# Nanobody mutations against V-type ATP synthase subunit F

The target is V-type ATP synthase subunit F from Actinomycetes.

Target sequence: MSRHGVVVALGEEERVQGFALAGVRVVPAQDGTSVLEAWRELAPDAVVVILTRKAAQALGTRVRDSAALTVVLPR

Starting nanobody, numbered sequentially along the chain: QVQLQESGGGLVQAGGSLRLSCAASGSISSFDLMGWYRQAPGKQREFVAISIGGKTGYAGSVKGRFTISRDNAKNTVYLQMNSLEPEDTAVYYCNVFVRGVVYWGQGTQVTVSA

Computed backbone of the complex, before any changes:
């Protein structure tokens, strides 16, 4: 019904909080456990997931399992 | 400081095409998120298209009809809108995210008549 794509930013709050003002859904996660939990609960309508470097490291090859486009922030 | 100027909106018949432009003052290089959002009267602003890190993504409702592209020499992002439908009627906004700061354009009205 309300299936419009969303852009998600996942990672350390200080790195991702500013994306909220750009219309991005921010999911703060400060450590690997929190990143993995957020990833498992990722909205099925996410079309782009922006990851901090630490979040990407915690996910490892799991990023290949998502249909969403993943992009890792530089630094 | 980045300033954004949208252009290209207007009135078009269903099935028609429009090309929106968003020109940025200053450098918006590969680390920049550039996006298009839209807001119809009485509705929440919704995602349309995104360009970041050489990749593009689209909302399901516009995929296959809309194309986002960039001209880095002109610091400009485009939204090519084909096969327009009345449901695409909205104010279209571009934004960028640069070094932790979000900048929005003023919006450009797109009206699609049946």
């Amino acid at each position: 019904m309300s299936r419009h794509g969303v852009v998600v930013a996942l990672g350390e709050e200080e790195r991702v909080q500013g994306f909220a003002l750009a219309g991005v859904r921010v999911v703060p996660a400060q450590d690997g456990t929190s990143v993995l939990e957020a990833w498992r609960e990722l909205a099925p309508d996410a079309v782009v997931v922006i990851l901090t470097r630490k979040a990407a490291q915690a996910l490892g090859t799991r990023v290949r399992d998502s249909a969403a486009l993943t992009v890792v922030l530089p630094r | 400081q980045v300033q954004l100027q949208e252009s290209g909106g207007g009135l078009v018949q269903a099935g028609g095409s429009l090309r929106l432009s968003c020109a940025a003052s200053g450098s918006i290089s590969s680390f920049d998120l550039m996006g298009w959002y839209r807001q119809a009267p009485g509705k929440q602003r919704e995602f349309v298209a995104i360009s970041i890190g050489g990749k593009t993504g689209y909302a399901g409702s516009v995929k296959g009809r809309f194309t986002i592209s960039r001209d880095n020499a002109k610091n400009t992002v485009y939204l090519q809108m084909n096969s327009l439908e009345p449901e695409d009627t909205a104010v279209y906004y571009c934004n960028v995210f640069v070094r932790g700061v979000v900048y929005w354009g003023q919006g450009t009205q797109v009206t699609v008549s049946a």

Structures and binding effects are all computational predictions, with no experimental measurements behind them.

## T56S and F97A

The T56S/F97A mutant is inferior by the score to the starting design, which remains the reference. In CDR3, F97 lies against the target's helical G18 and F19, while T56 in CDR2 only grazes target L69. The mutant cannot be placed with confidence. Losing the large ring is a plausible cause, though the two mutations are not separated.

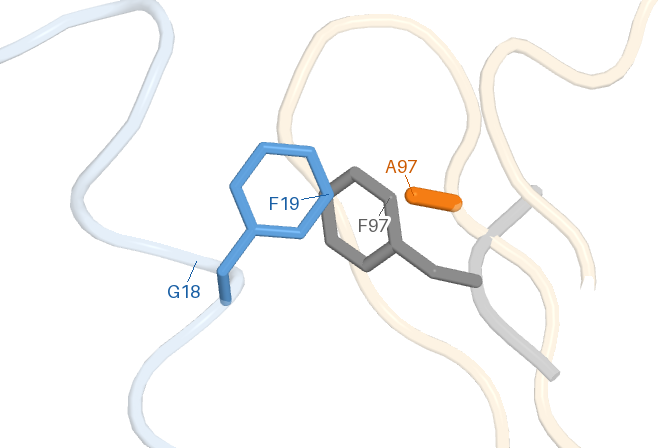
F97A beside target G18 and F19, with the old side chain in gray, the new one in orange and the target's residues in blue. In every panel, a dashed line is a polar contact in that particular model; only those that persist from model to model count as bonds in the text.

## N95Y and V102M

Predicted affinity is lower with N95Y and V102M. In the reference CDR3, N95 hydrogen bonds to the backbone of target A22, and V102 rests on target L21 and A22. No reliable binding geometry emerges for the mutant. Both replacements are longer and may crowd this helix, and tyrosine is unlikely to reproduce the short reach of the asparagine amide.

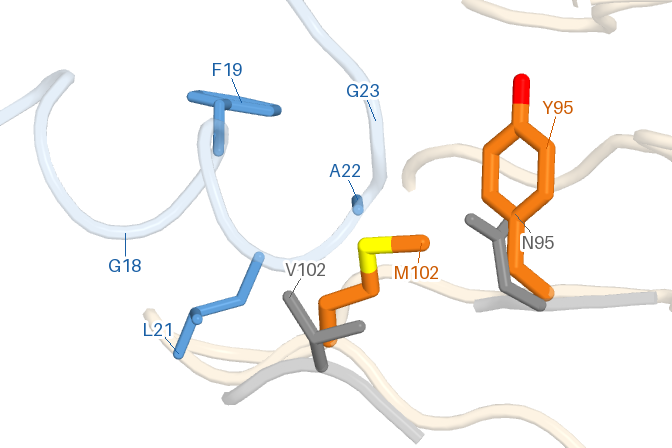
V102M and N95Y laid onto the earlier design's pose, with target G18, F19, L21, A22 and G23.

## T56I and V102L

The calculation disfavors T56I with V102L. Isoleucine removes a hydroxyl at the edge of the interface near target L69, and leucine extends the side chain facing target L21 and A22. The pose is uncertain, but a second setback involving a larger residue 102 suggests limited room there.

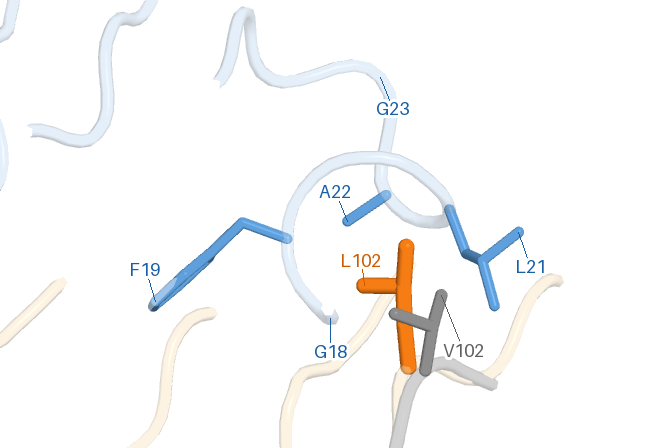
V102L laid onto the earlier design's pose, near target G18, F19, L21, A22 and G23.

## G53L and G57N

Combining G53L and G57N gives a mutant that is inferior by the score. Both glycines are in CDR2, where G53 has no persistent target contact and G57 brushes the target's strand residue V48. The mutant has no dependable pose. Glycine allows close approaches and unusual backbone angles, so either added side chain could interfere.

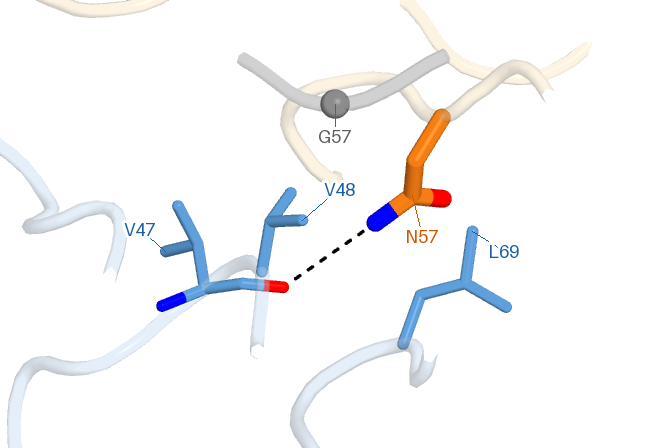
G57N with target V47, V48 and L69.

## F31Y and V102A

F31Y with V102A leaves predicted affinity about unchanged, and the reference stays. In CDR1, Y31 lies against target P74 just as phenylalanine does, with no evident gain from the hydroxyl. A102 keeps the contact with target L21 but loses A22. The full bulk of valine appears unnecessary here.

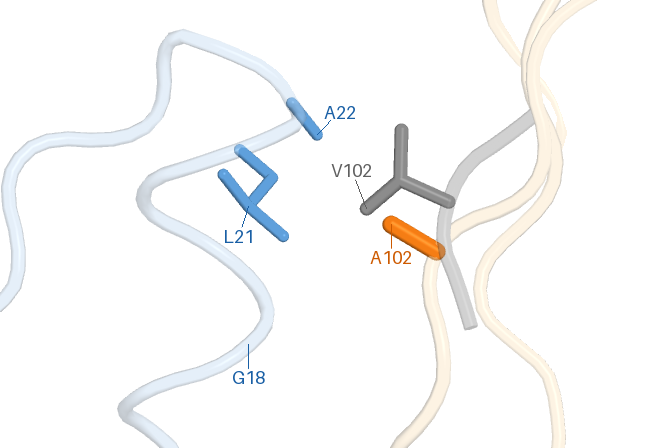
V102A next to target G18, L21 and A22.

## R99G and V102A

The R99G/V102A mutant is roughly level with the reference by the score and is not kept. Neither arginine nor glycine at CDR3 position 99 steadily touches the target, and A102 this time reaches both target L21 and A22. The binder's E46 gains a hydrogen bond to target H4 and its F97 reaches target A22, but these additions bring no net advantage.

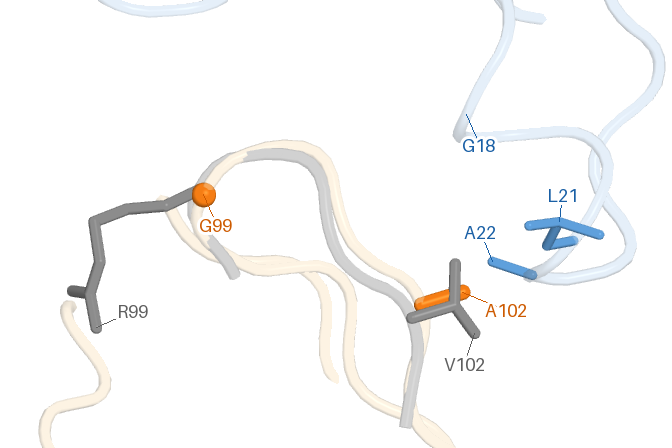
V102A and R99G, shown with target G18, L21 and A22.

## L33N and I50P

Predicted affinity is far lower for L33N with I50P. In the reference, CDR1 residue L33 contacts target F19, and the binder's I50 in CDR2 covers the target's strand residues V7 and V48. The mutant finds no trustworthy pose. Asparagine brings a polar amide to a hydrophobic contact, while proline removes a backbone NH and may distort the binder's strand. Either could be costly.

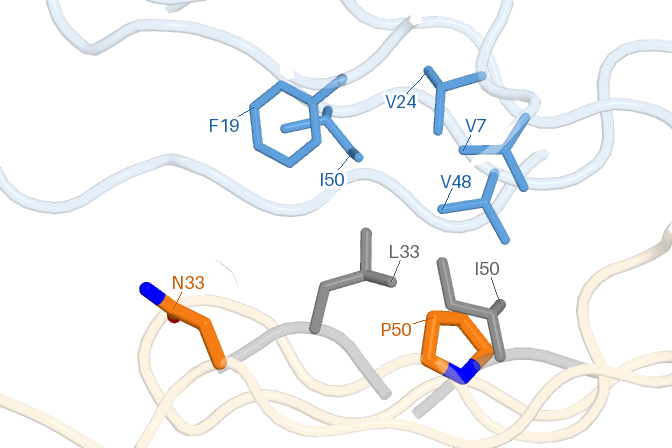
I50P and L33N facing target V7, F19, V24, V48 and I50.

## Y58W and F97I

Y58W with F97I is disfavored by the calculation. Y58 in CDR2 only skims target V47, whereas F97 sits on target G18 and F19. The mutant's placement is unresolved. A branched isoleucine may cover the exposed helix surface at glycine less well than a flat ring, although the bulky tryptophan could also be responsible.

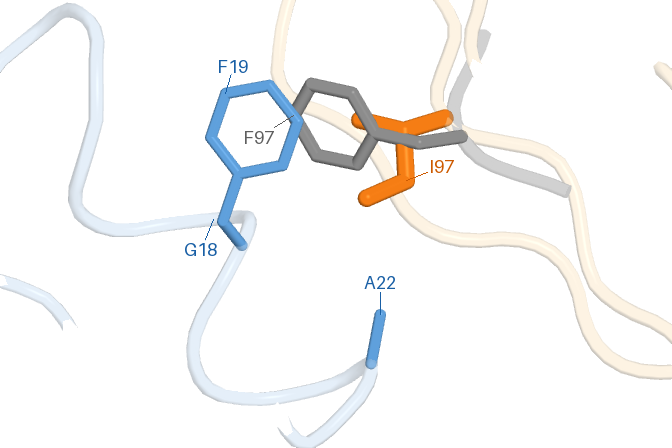
F97I near target G18, F19 and A22.

## L33N and N95I

By the score, the L33N/N95I mutant is far inferior. It puts a polar group where leucine meets target F19, and a hydrocarbon where asparagine bonds to the backbone of target A22. No convincing complex is predicted. Both mutations appear to mismatch their partners, and L33N has now featured in two large losses, though never alone.

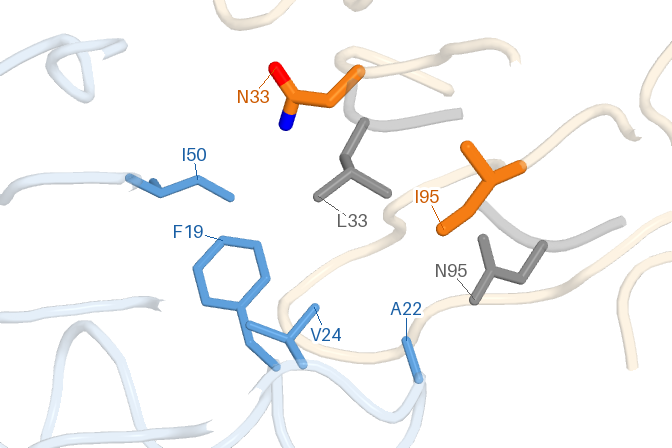
L33N and N95I with target F19, A22, V24 and I50.

## I52E and F97L

The calculation strongly disfavors I52E with F97L. The binder's I52 in CDR2 normally nestles against the target's I50 and V71, both hydrophobic strand residues. With no reliable pose, the cause can only be inferred: a carboxylate would be expensive to bury there, and leucine removes the aromatic face over target G18 and F19.

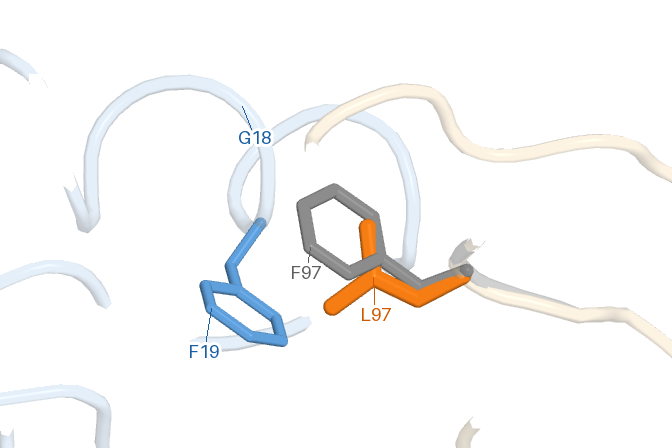
F97L laid onto the earlier design's pose, beside target G18 and F19.

## I52L and G57S

I52L and G57S together make predicted affinity much lower. Leucine keeps the size and hydrophobicity of the residue facing target I50 and V71 but moves its branch point, and serine adds a side chain close to target V48. The mutant cannot be positioned reliably. These modest changes suggest that CDR2 is sensitive to shape, without showing which position matters more.

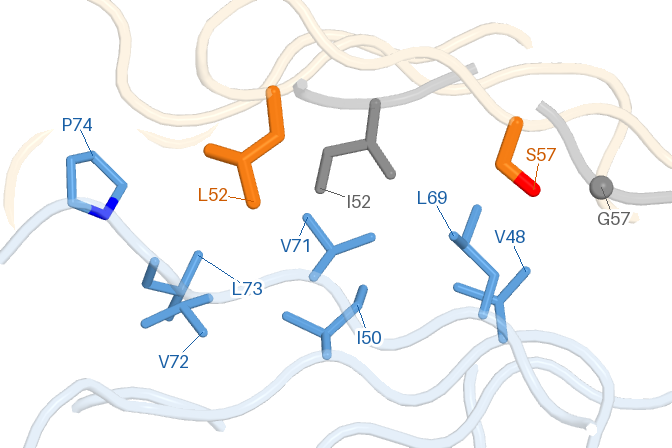
I52L and G57S among target V48, I50, L69, V71, V72, L73 and P74.

## L33P and I52A

The mutant carrying L33P and I52A is inferior by the score. Proline shortens the side chain that meets target F19 and constrains the backbone, while alanine removes most of the surface offered to target I50 and V71. Its binding geometry is uncertain, which would fit the erosion of two hydrophobic contacts at once.

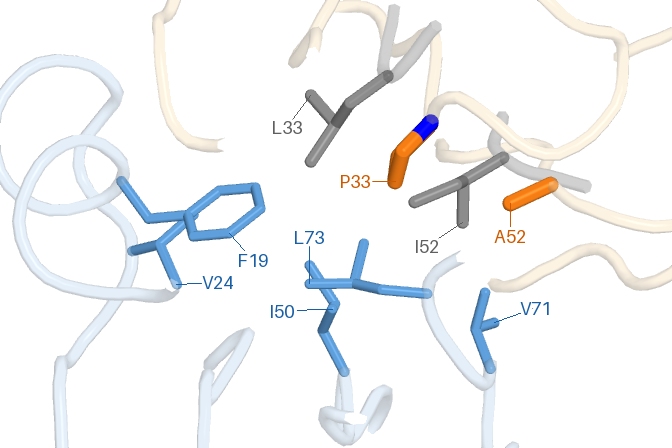
I52A and L33P with target F19, V24, I50, V71 and L73.

## G53A and F97Y

G53A with F97Y is favored by the calculation and becomes the new reference. Y97 preserves the ring contact with target G18 and F19, and A53 lightly touches target V71 where glycine makes no steady contact. Framework residue F47 also gains a contact with target V48. The methyl group may steady CDR2, and the hydroxyl may suit a partly exposed ring, but their contributions are not separated.

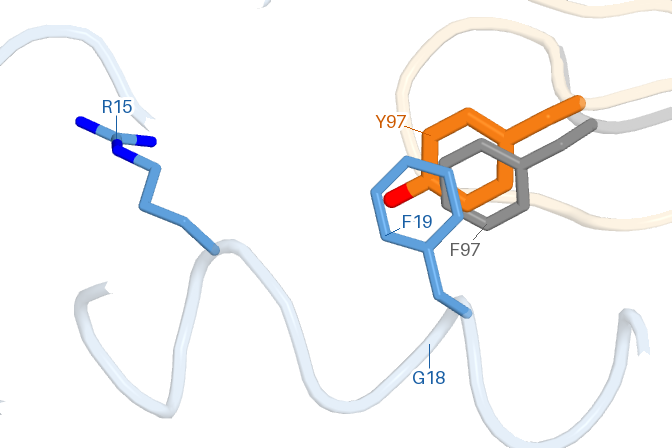
F97Y alongside target R15, G18 and F19.

## A53L and Y97F

Predicted affinity is about the same with A53L and Y97F, so the reference keeps A53 and Y97. L53 reaches target V71, L73 and P74, and F97 still covers target G18 and F19. The binder's Y37 gains a hydrogen bond to the backbone of target G23, while its F47 loses target V48.

This mutant differs from the earlier G53L/G57N mutant only in retaining G57. Leucine is therefore tolerated at 53, and the earlier loss points to asparagine at 57.

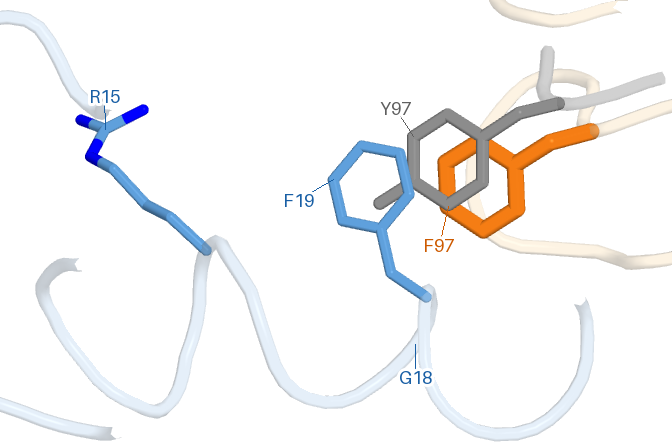
Y97F with target R15, G18 and F19.

## Y58E and Y97F

Pairing Y58E with Y97F is disfavored by the calculation. E58 grazes target V47 as tyrosine does, and F97 keeps target G18 and F19. The binder's F31 picks up target P74, while its F47 loses target V48. That loss also occurs in the preceding mutant, so the contacts do not clearly explain the outcome. A charge beside valine may be unhelpful, but the missing hydroxyl at 97 could contribute too.

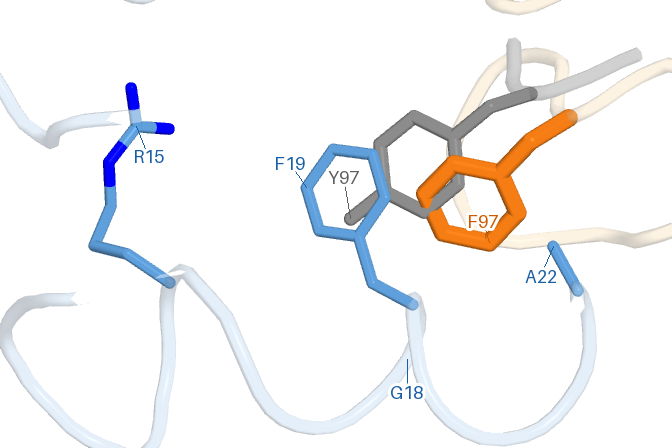
Y97F in the presence of target R15, G18, F19 and A22.

## F31G and L33M

The F31G/L33M mutant is superior by the score, and both mutations pass into the reference. F31 has no steady target contact in the preceding reference, and G31 has none either. M33 maintains the contact with target F19. Elsewhere, the binder's Y37 bonds to the backbone of target G23 and its I52 reaches target F19. Flexible methionine may fit the aromatic ring better, or glycine may let CDR1 settle differently.

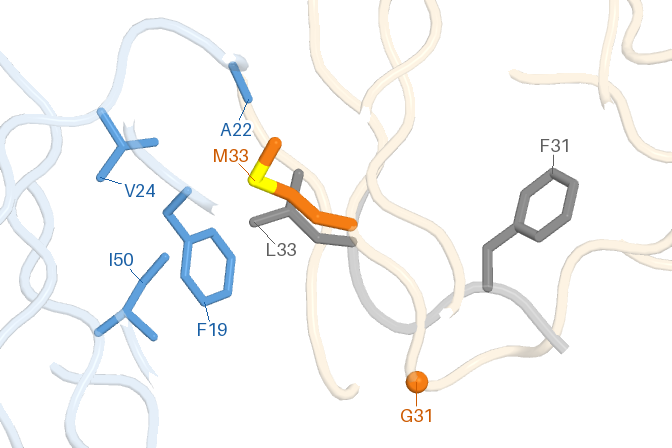
L33M and F31G, drawn with target F19, A22, V24 and I50.

## I52L and A59Q

With I52L and A59Q, predicted affinity is lower. L52 retains target I50 and V71 but no longer reaches F19. In CDR2, A59 only brushes target R3 and H4, whereas Q59 rests against H4 and hydrogen bonds to the backbone of target G5. The mutant falls behind despite that new bond. Since both mutants containing I52L lose ground, isoleucine's shape may suit this site better.

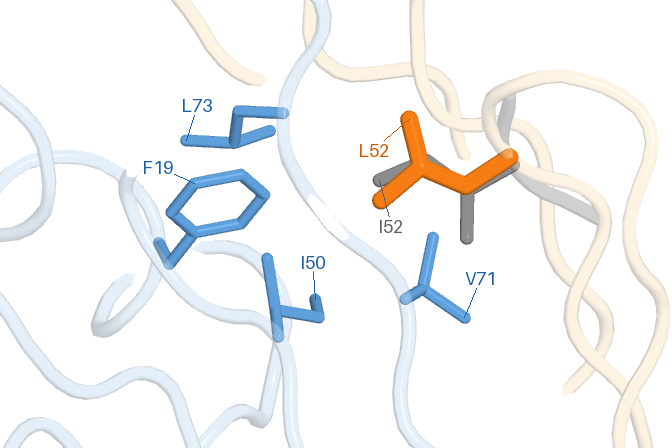
I52L facing target F19, I50, V71 and L73.

## I50F and N95M

I50F with N95M is heavily disfavored by the calculation, and no credible pose is found. Phenylalanine may be too large for the space the binder's I50 fills over target V7 and V48. Methionine lacks the amide with which N95 can bond to the backbone of target A22. Both the strand and helix contacts are altered, so neither mutation can be singled out.

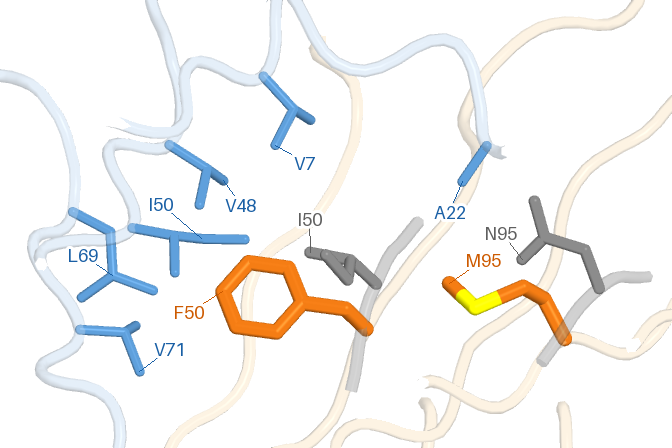
I50F and N95M with target V7, A22, V48, I50, L69 and V71.

## V101A and V102A

Predicted affinity is higher with V101A and V102A, and this mutant becomes the reference. CDR3 position 101 has no steady target contact before or after, and A102 keeps both target L21 and A22. The binder's Y97 now also reaches target A22, while its I52 loses target F19. Smaller side chains may let CDR3 settle against the helix. However, V102A also appears in two neutral mutants, so the gain may depend on V101A or on the mutations already present.

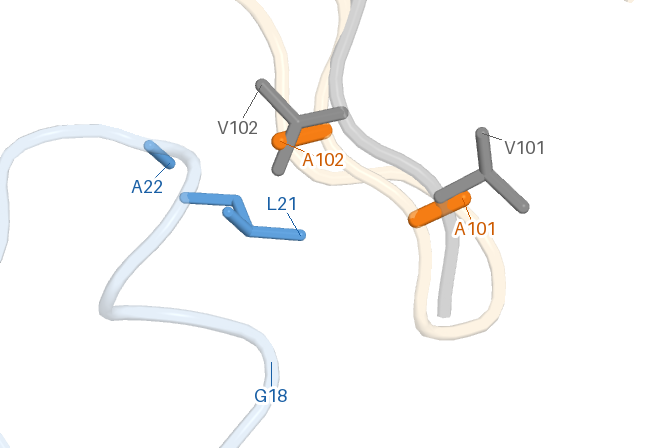
V102A and V101A near target G18, L21 and A22.

## The resulting design

The best design overall carries F31G, L33M, G53A, F97Y, V101A and V102A. It is far superior to the starting design by the score, and its interface is predicted with confidence.

Final sequence: QVQLQESGGGLVQAGGSLRLSCAASGSISSGDMMGWYRQAPGKQREFVAISIAGKTGYAGSVKGRFTISRDNAKNTVYLQMNSLEPEDTAVYYCNVYVRGAAYWGQGTQVTVSA

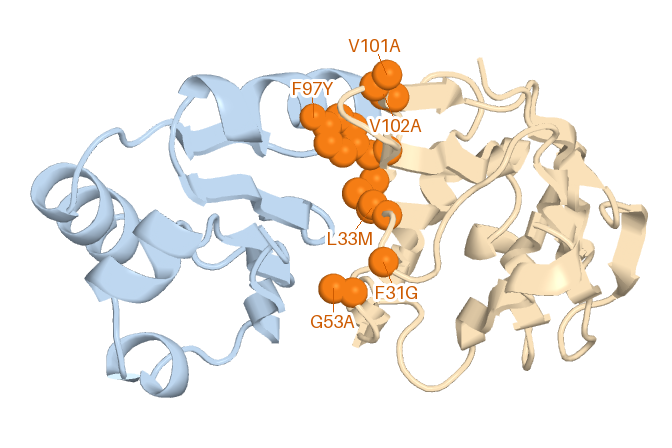
The whole final complex, with the target in pale blue, the binder in pale orange and the side chains that differ from the start as orange spheres.

## What this target wants from a binder

The predictions favor hydrophobic coverage of the target's helix at G18, F19, L21 and A22, combined with hydrogen bonds to its backbone. On the binder, that means an aromatic ring at 97, a flexible nonpolar residue such as methionine at 33, and a small one such as alanine at 102. N95 bonds to the backbone of target A22, and every mutant replacing it fares worse. Framework residues Y37 and W104, never mutated, add bonds to the backbone of target L21, A22 and G23.

On the target's strands, the predictions favor isoleucine at binder position 50 over V7 and V48, and at binder position 52 over I50 and V71. The binder's K55 lies along target L69 and V71 and bonds to the backbone of T70. Its F47 covers target V7 and V47, and joins E46, A59 and S61 around target H4. Glycine is best retained at binder position 57, while 53 accepts alanine or leucine and 31 and 101 need no bulk.

The calculations argue against polar residues or proline at the binder's hydrophobic positions 33, 50 and 52, a bulky ring at 50, nonaromatic residues at 97, and anything larger than valine at 102. These mutations were all tested in pairs, so most individual preferences remain inferences.